# Substitutions in a nanobody against Drosophila janus-B

The target is sex-regulated protein janus-B from Drosophila melanogaster.

Target sequence: MKMFKSLRLLPHIVSPFQKCYSTDLISLVGVPRVKITKGQNRYLLVNIHTHGFTKYGRVIVRGADVDNHLAVFDSILEELEPEGICAKILGGGRILNEAENKKIKIYGTSRTFGGADHTRTRNILQAWTTYKDFKITVKQ

Starting nanobody: QLQLVESGGGLVQAGGSMRLSCAASGSSSSYYSGWHRQAPGKQRELVAAIFSRTIAYDDSVKGRFTISRDNTKNTVYLQMNSLKVEDTAVYYCARYDLYPGSKRYWGQGTQVTVSS

Backbone model:
Amino acid sequence: MKMFKSLRLLPHIVSPFQKCYSTDLISLVGVPRVKITKGQNRYLLVNIHTHGFTKYGRVIVRGADVDNHLAVFDSILEELEPEGICAKILGGGRILNEAENKKIKIYGTSRTFGGADHTRTRNILQAWTTYKDFKITVKQ
Amino acid sequence: QLQLVESGGGLVQAGGSMRLSCAASGSSSSYYSGWHRQAPGKQRELVAAIFSRTIAYDDSVKGRFTISRDNTKNTVYLQMNSLKVEDTAVYYCARYDLYPGSKRYWGQGTQVTVSS
């Protein structure tokens, strides 16, 4: 079965471009799907993609113990820009990670970026090795 | 092609005020603008950001700094009041194109020095 994404990299992305480092599917796969901290997180749900190819992107979860969602966004840009990876914010909220009790609660919204689909976030966390045995609840 | 030019930096006494400007040239509409700063020997850090109708500040500057936008001049401002020696840094403006990808455009930086 051929890699449809590779074949869909358009001439524009390839031509003149050895400079378009975001043409490779492998770049997206190398980005961890989940990064959150223990305790209280403000989080963003993010579609990462090869430039212009949002349809073939991956959705990641990023959270941190910070006072605003713009700080989370800034850290996502710092992570992705060296890899040439583009990001579109799908919304945000909060994650309470009671790691000691193997419980996660997902709730709230981001004033800056709007509300995320918390069910999607739960499914991503539940599939992540660290949290596969956690009780993960959504309050919305 | 977007180009950003900061201005307004310089030397100021502690407790004083200063306004930085970031003018954009080129045909681009930006929905996310920010100010960052980098003190000697430190990592660059976000100071203030404006996105759509939302404004956020780092806690160290909240209540003292104000970010604003003048869309007719394609310019973003940082009004800095009650300046402290700890605010001494090179200040950079940034704009982010959120679609198709979060491409950041940076200015060249402007030095702000706060003397005691």

All structures and binding changes here are computed, not measured, and reflect how a structure prediction model rates each variant's interface. Numbering is sequential along each chain, not by an antibody scheme.

The starting nanobody sits against a target helix. Its Tyr32, Leu46, Ala49 and Ala56 gather around target Leu70, with Tyr32 also touching Phe73. Binder His36 hydrogen-bonds to Asp74. In CDR2, Phe51 and Thr54 meet the target loop carrying Thr112 and Phe113. In CDR3, Tyr96 rests on target Leu77 and Pro100 on His51, while Arg104 forms salt bridges with Asp74, Glu78 and Glu81.

## 1. Pro100 to Thr

Pro100, in CDR3, lies against target His51. The substitution is predicted to strengthen binding and becomes the running best.

Thr100 only grazes target His49, but the pose shifts, and binder Tyr32 and Thr54 gain hydrogen bonds to Asp74 and Thr112, respectively. Removing proline's backbone constraint may let the nanobody settle more comfortably.

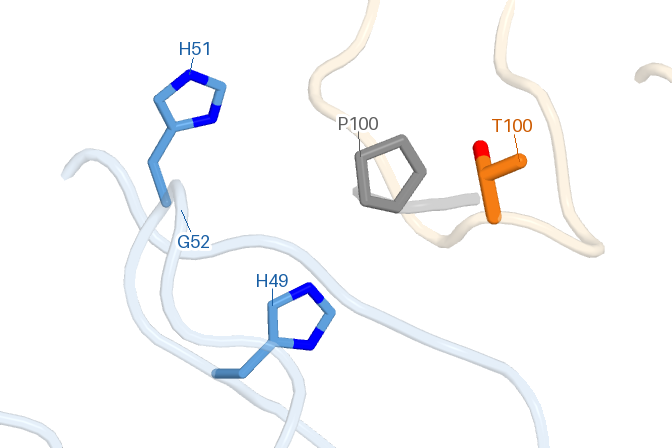
Pro100 to Thr near target His49, His51 and Gly52, with the old side chain gray, the new one orange and target residues blue. Dashes in these pictures mark polar contacts in a single prediction; some don't hold up in repeat predictions, and the text doesn't count them.

## 2. Arg53 to Gly and Leu98 to Val

Arg53 in CDR2 has no stable contact, while Leu98 in CDR3 touches target Phe73 and Phe113. The mutant comes out ahead in the prediction, and both substitutions are kept.

Val98 retains those partners and adds Ile89, binder Lys103 reaches target His51, and Gly53 stays out of contact. Compact valine may fit this hydrophobic patch better, or glycine may relax CDR2, but neither is tested alone.

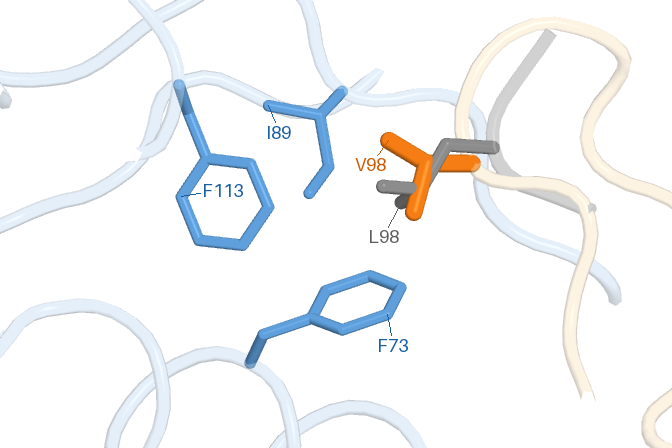
Leu98 to Val among target Phe73, Ile89 and Phe113.

## 3. Phe51 to Tyr

Binder Phe51, in CDR2, rests on target Thr112 and Phe113. Adding a hydroxyl is predicted to weaken binding, so the running best stands.

Tyr51 keeps only Phe113 in a shifted pose. Binder Thr54 loses its hydrogen bond, and binder Arg44 approaches the like-charged target Arg8. The cost may come from this rearrangement more than from tyrosine itself.

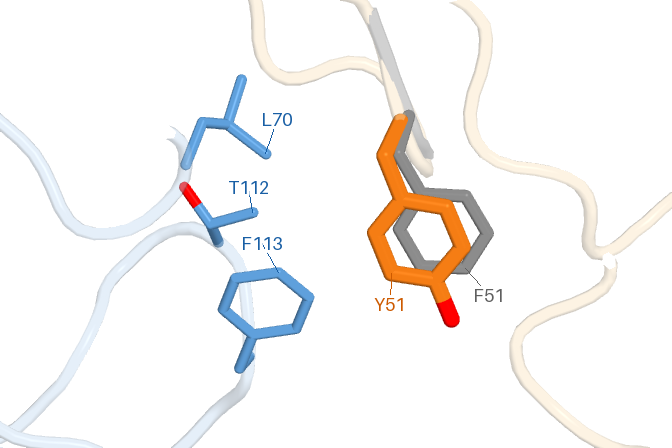
Phe51 to Tyr beside target Leu70, Thr112 and Phe113, with the old binder laid onto the new pose.

## 4. Phe51 to Tyr, Ile55 to Glu and Tyr99 to Thr

Phe51 again starts against target Thr112 and Phe113. Ile55 in CDR2 brushes Asn68 and Leu70, and Tyr99 in CDR3 brushes Lys88. This mutant comes out slightly ahead in the prediction and is carried forward.

Tyr51 now holds both loop partners, while Glu55 and Thr99 remain peripheral. The accompanying substitutions seem to make tyrosine acceptable, though the contacts do not show how.

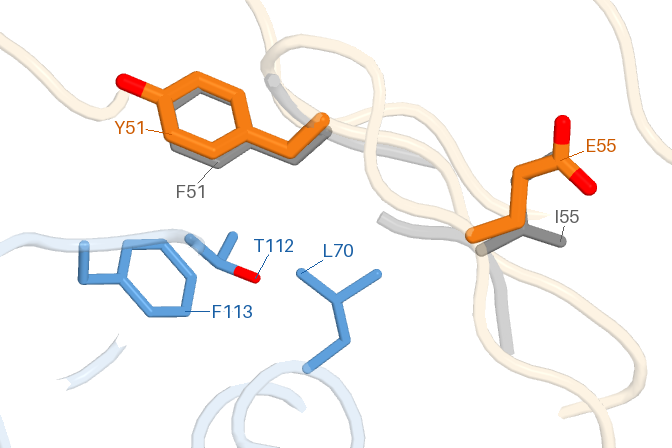
Phe51 to Tyr and Ile55 to Glu, with target Leu70, Thr112 and Phe113.

## 5. Lys103 to Arg

Lys103, in CDR3, leans on target His51. Predicted binding is essentially unchanged, and lysine stays.

Arg103 instead hydrogen-bonds to target Gln18, as does binder Gln1. Such polar contacts may gain little because they replace bonds to water.

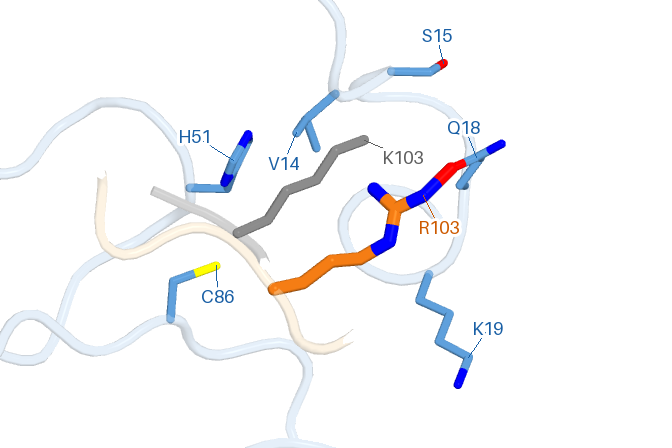
Lys103 to Arg amid target residues including Gln18, His51 and Cys86.

## 6. Ser30 to Asp and Thr99 to Asp

Ser30 in CDR1 has no lasting partner, and Thr99 skims target Lys88. The mutant comes out level in the prediction and is set aside.

Asp99 makes a backbone hydrogen bond to Lys88, and Asp30 remains free. Binder His36 and Arg44 engage target Glu78, but lost packing at Thr112 and His51 may offset those gains.

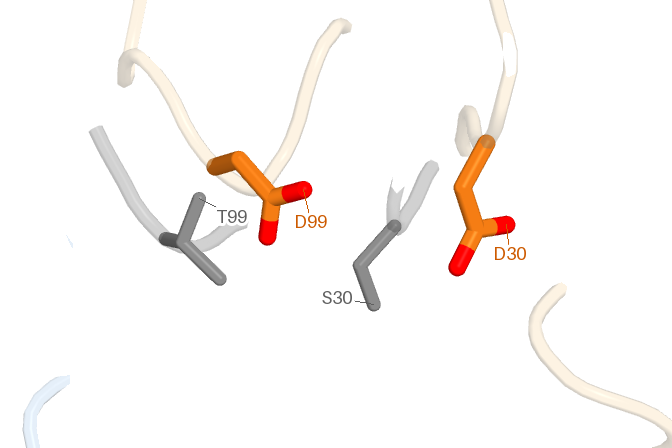
Thr99 to Asp and Ser30 to Asp, with no target residue near enough to draw.

## 7. Tyr51 to Leu and Lys103 to His

Binder Tyr51 contacts Thr112 and Phe113, and Lys103 contacts target His51. Together the substitutions are predicted to weaken binding, and neither is kept.

Leu51 preserves the loop contacts and adds Leu70, while His103 meets target Cys20. Binder Thr54 and Val98 lose packing against Thr112 and Phe113, respectively. A looser fit on that loop could explain the result, but either substitution might be responsible.

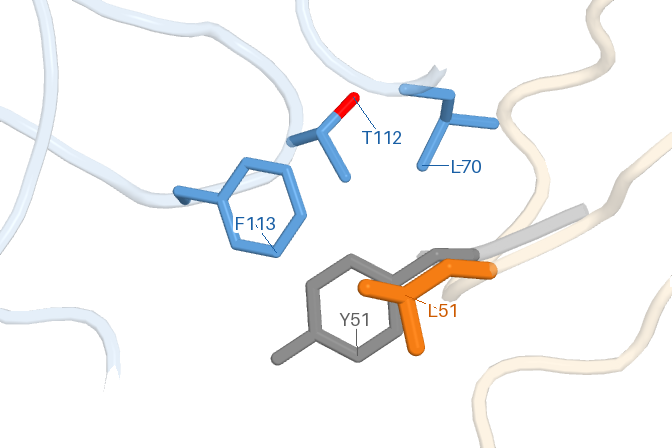
Tyr51 to Leu next to target Leu70, Thr112 and Phe113.

## 8. Thr54 to Ile

Thr54, in CDR2, touches target Thr112 and hydrogen-bonds to it. The prediction is about the same with isoleucine, so threonine remains.

Ile54 only brushes target Leu70, Arg111 and Thr112, and binder Arg44 gains a salt bridge to Glu78. The threonine hydroxyl appears dispensable.

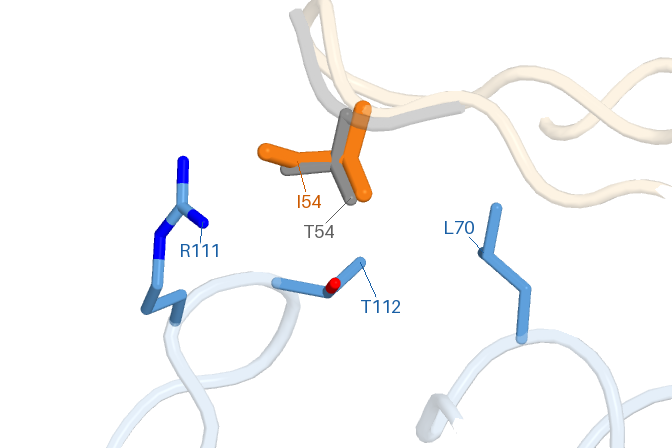
Thr54 to Ile alongside target Leu70, Arg111 and Thr112.

## 9. Tyr32 to Lys, Tyr51 to His and Tyr96 to Val

Tyr32 in CDR1 covers target Leu70 and Phe73 and hydrogen-bonds to Asp74. Tyr51 meets Thr112 and Phe113. Tyr96 touches Phe73, Leu77 and Ala87, hydrogen-bonding to the Ala87 backbone. The mutant comes out far behind in the prediction and is dropped.

The model cannot place this nanobody reliably, so no new contacts can be read. A charge beside hydrophobic Leu70 and Phe73 is a plausible problem, as is the combined loss of packing, but no single cause is isolated.

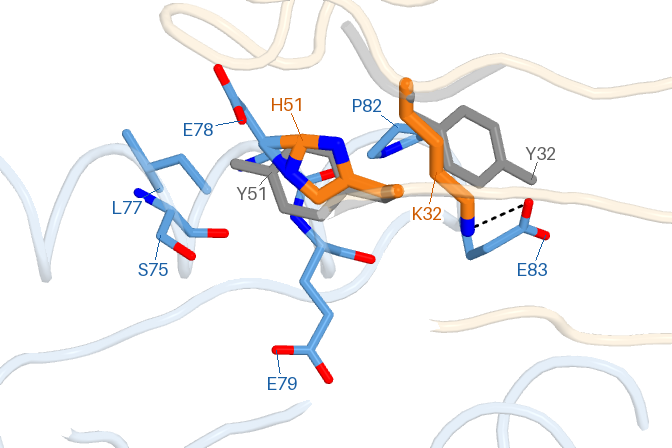
Tyr51 to His and Tyr32 to Lys, with the old binder laid onto the new pose near target residues including Leu77, Glu78 and Pro82.

## 10. Thr54 to Pro

Thr54 still has its packing and hydrogen bond with target Thr112. Proline is predicted to strengthen binding and enters the running best.

Pro54 lies against target Arg111. Backbone hydrogen bonds now link binder Pro54 and Glu55 to Asn68, and Ser52 to Thr112. Since isoleucine makes no difference here, the benefit probably comes from proline shaping CDR2 more than from hydrophobicity.

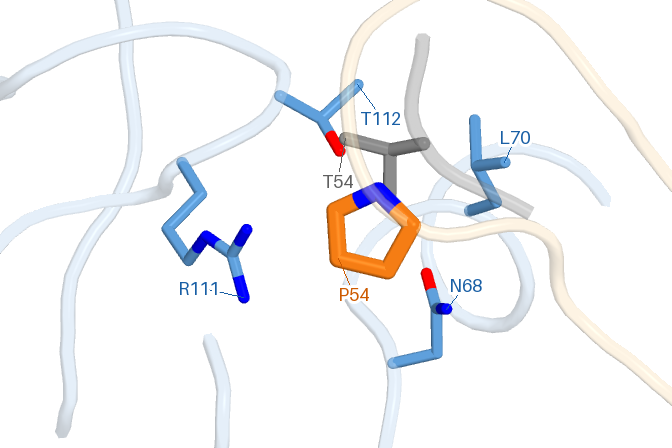
Thr54 to Pro with target Asn68, Leu70, Arg111 and Thr112.

## 11. Tyr32 to Phe

Tyr32 now spans target Leu70, Phe73 and Leu77 and hydrogen-bonds to Asp74. The mutant roughly ties in the prediction, and tyrosine is retained.

Phe32 loses the hydrogen bond but touches the same residues, suggesting that the ring matters more than the hydroxyl.

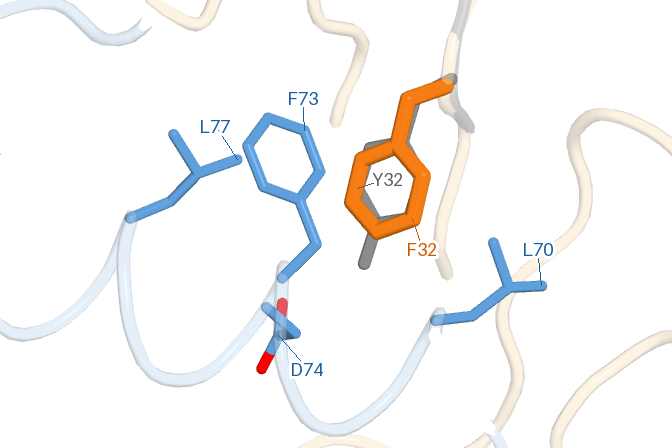
Tyr32 to Phe against target Leu70, Phe73, Asp74 and Leu77.

## 12. Tyr96 to Ala

Tyr96, in CDR3, presses on target Phe73 and Leu77 and hydrogen-bonds to the Ala87 backbone. Alanine comes out ahead in the prediction and is kept.

Ala96 scarcely reaches Leu77, but the pose shifts. Binder Tyr32 gains packing with Asp74, Leu46 with Ala71, and Tyr51 with Leu70, although Trp106 loses a hydrogen bond to Glu81. Despite its contacts, the bulky ring may have hindered a better seating on the helix.

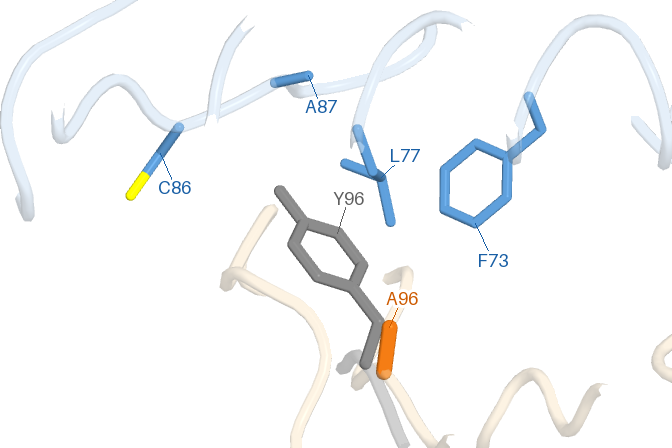
Tyr96 to Ala near target Phe73, Leu77, Cys86 and Ala87.

## 13. Glu55 to Asn and Ser102 to Tyr

Glu55 has a backbone hydrogen bond to target Asn68, and Ser102 in CDR3 lightly touches Leu77 and Cys86. The pair is predicted to strengthen binding and is carried forward.

Asn55 keeps the backbone bond, while Tyr102 spreads over target His51, Gly84 and Cys86. That added packing is a plausible explanation, though removing the charge at position 55 may also contribute.

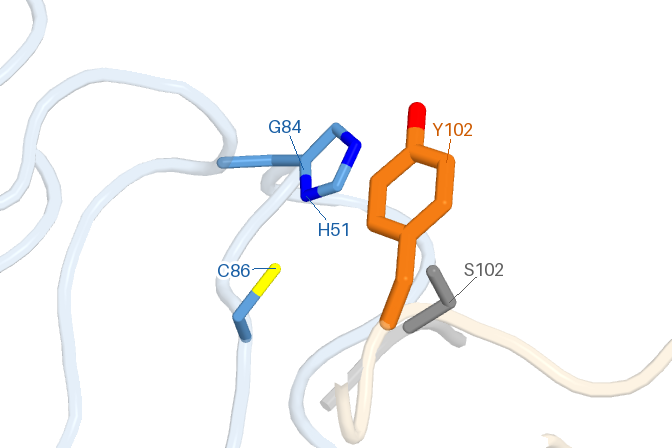
Ser102 to Tyr beside target His51, Gly84 and Cys86.

## 14. Gly101 to Glu

Gly101, in CDR3, forms a backbone-to-backbone hydrogen bond with target Ala87. The mutant comes out behind in the prediction, so glycine stays.

Glu101 contacts target Phe17 and Lys19 instead. Binder Tyr102 loses His51, and Lys103 loses Glu81. Having no side chain probably lets glycine bring the loop close to the target strand.

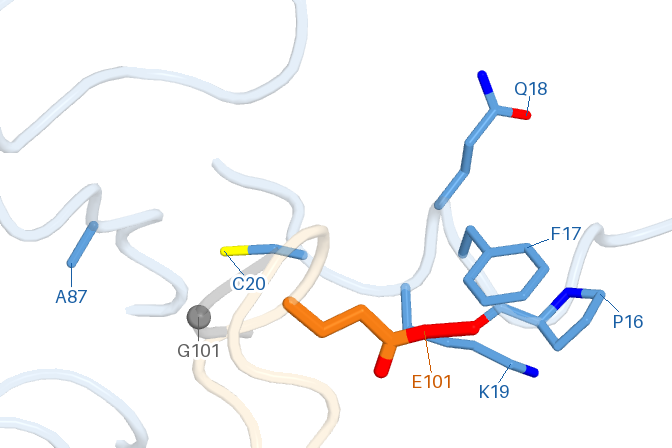
Gly101 to Glu with target residues including Phe17, Lys19 and Ala87.

## The overall best design

Mutant 13 ranks highest and comes out far ahead of the start in the prediction, with a confidently modelled interface. It differs from the start by Tyr51, Gly53, Pro54, Asn55, Ala96, Val98, Thr99, Thr100 and Tyr102.

Final sequence: QLQLVESGGGLVQAGGSMRLSCAASGSSSSYYSGWHRQAPGKQRELVAAIYSGPNAYDDSVKGRFTISRDNTKNTVYLQMNSLKVEDTAVYYCARADVTTGYKRYWGQGTQVTVSS

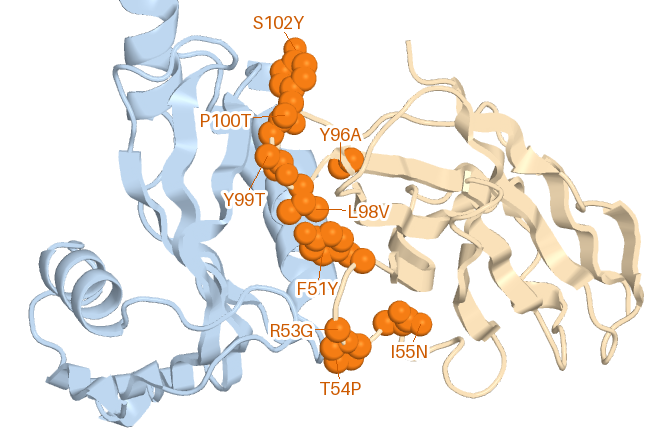
The whole final complex, with the target pale blue, the binder pale orange and side chains that differ from the start as orange spheres.

## What janus-B wants from a binder

The predictions favor hydrophobic cover for target Leu70, Phe73 and Phe113, supplied by an aromatic ring at binder position 32, valine at 98 and an aromatic at 51, where tyrosine's value depends on context. The best design also meets the helix's acidic residues with Arg104 and His36, though neither is varied.

Around this core, the predictions favor proline at 54, with CDR2 backbone bonds to target Asn68 and Thr112, and glycine at 101 against Ala87. They prefer small alanine to tyrosine at 96, and favor tyrosine at 102 when paired with asparagine at 55.

They disfavor glutamate at 101, Leu51 combined with His103, and especially Lys32, His51 and Val96 together in the binder. Extra polar contacts at the rim bring little predicted gain.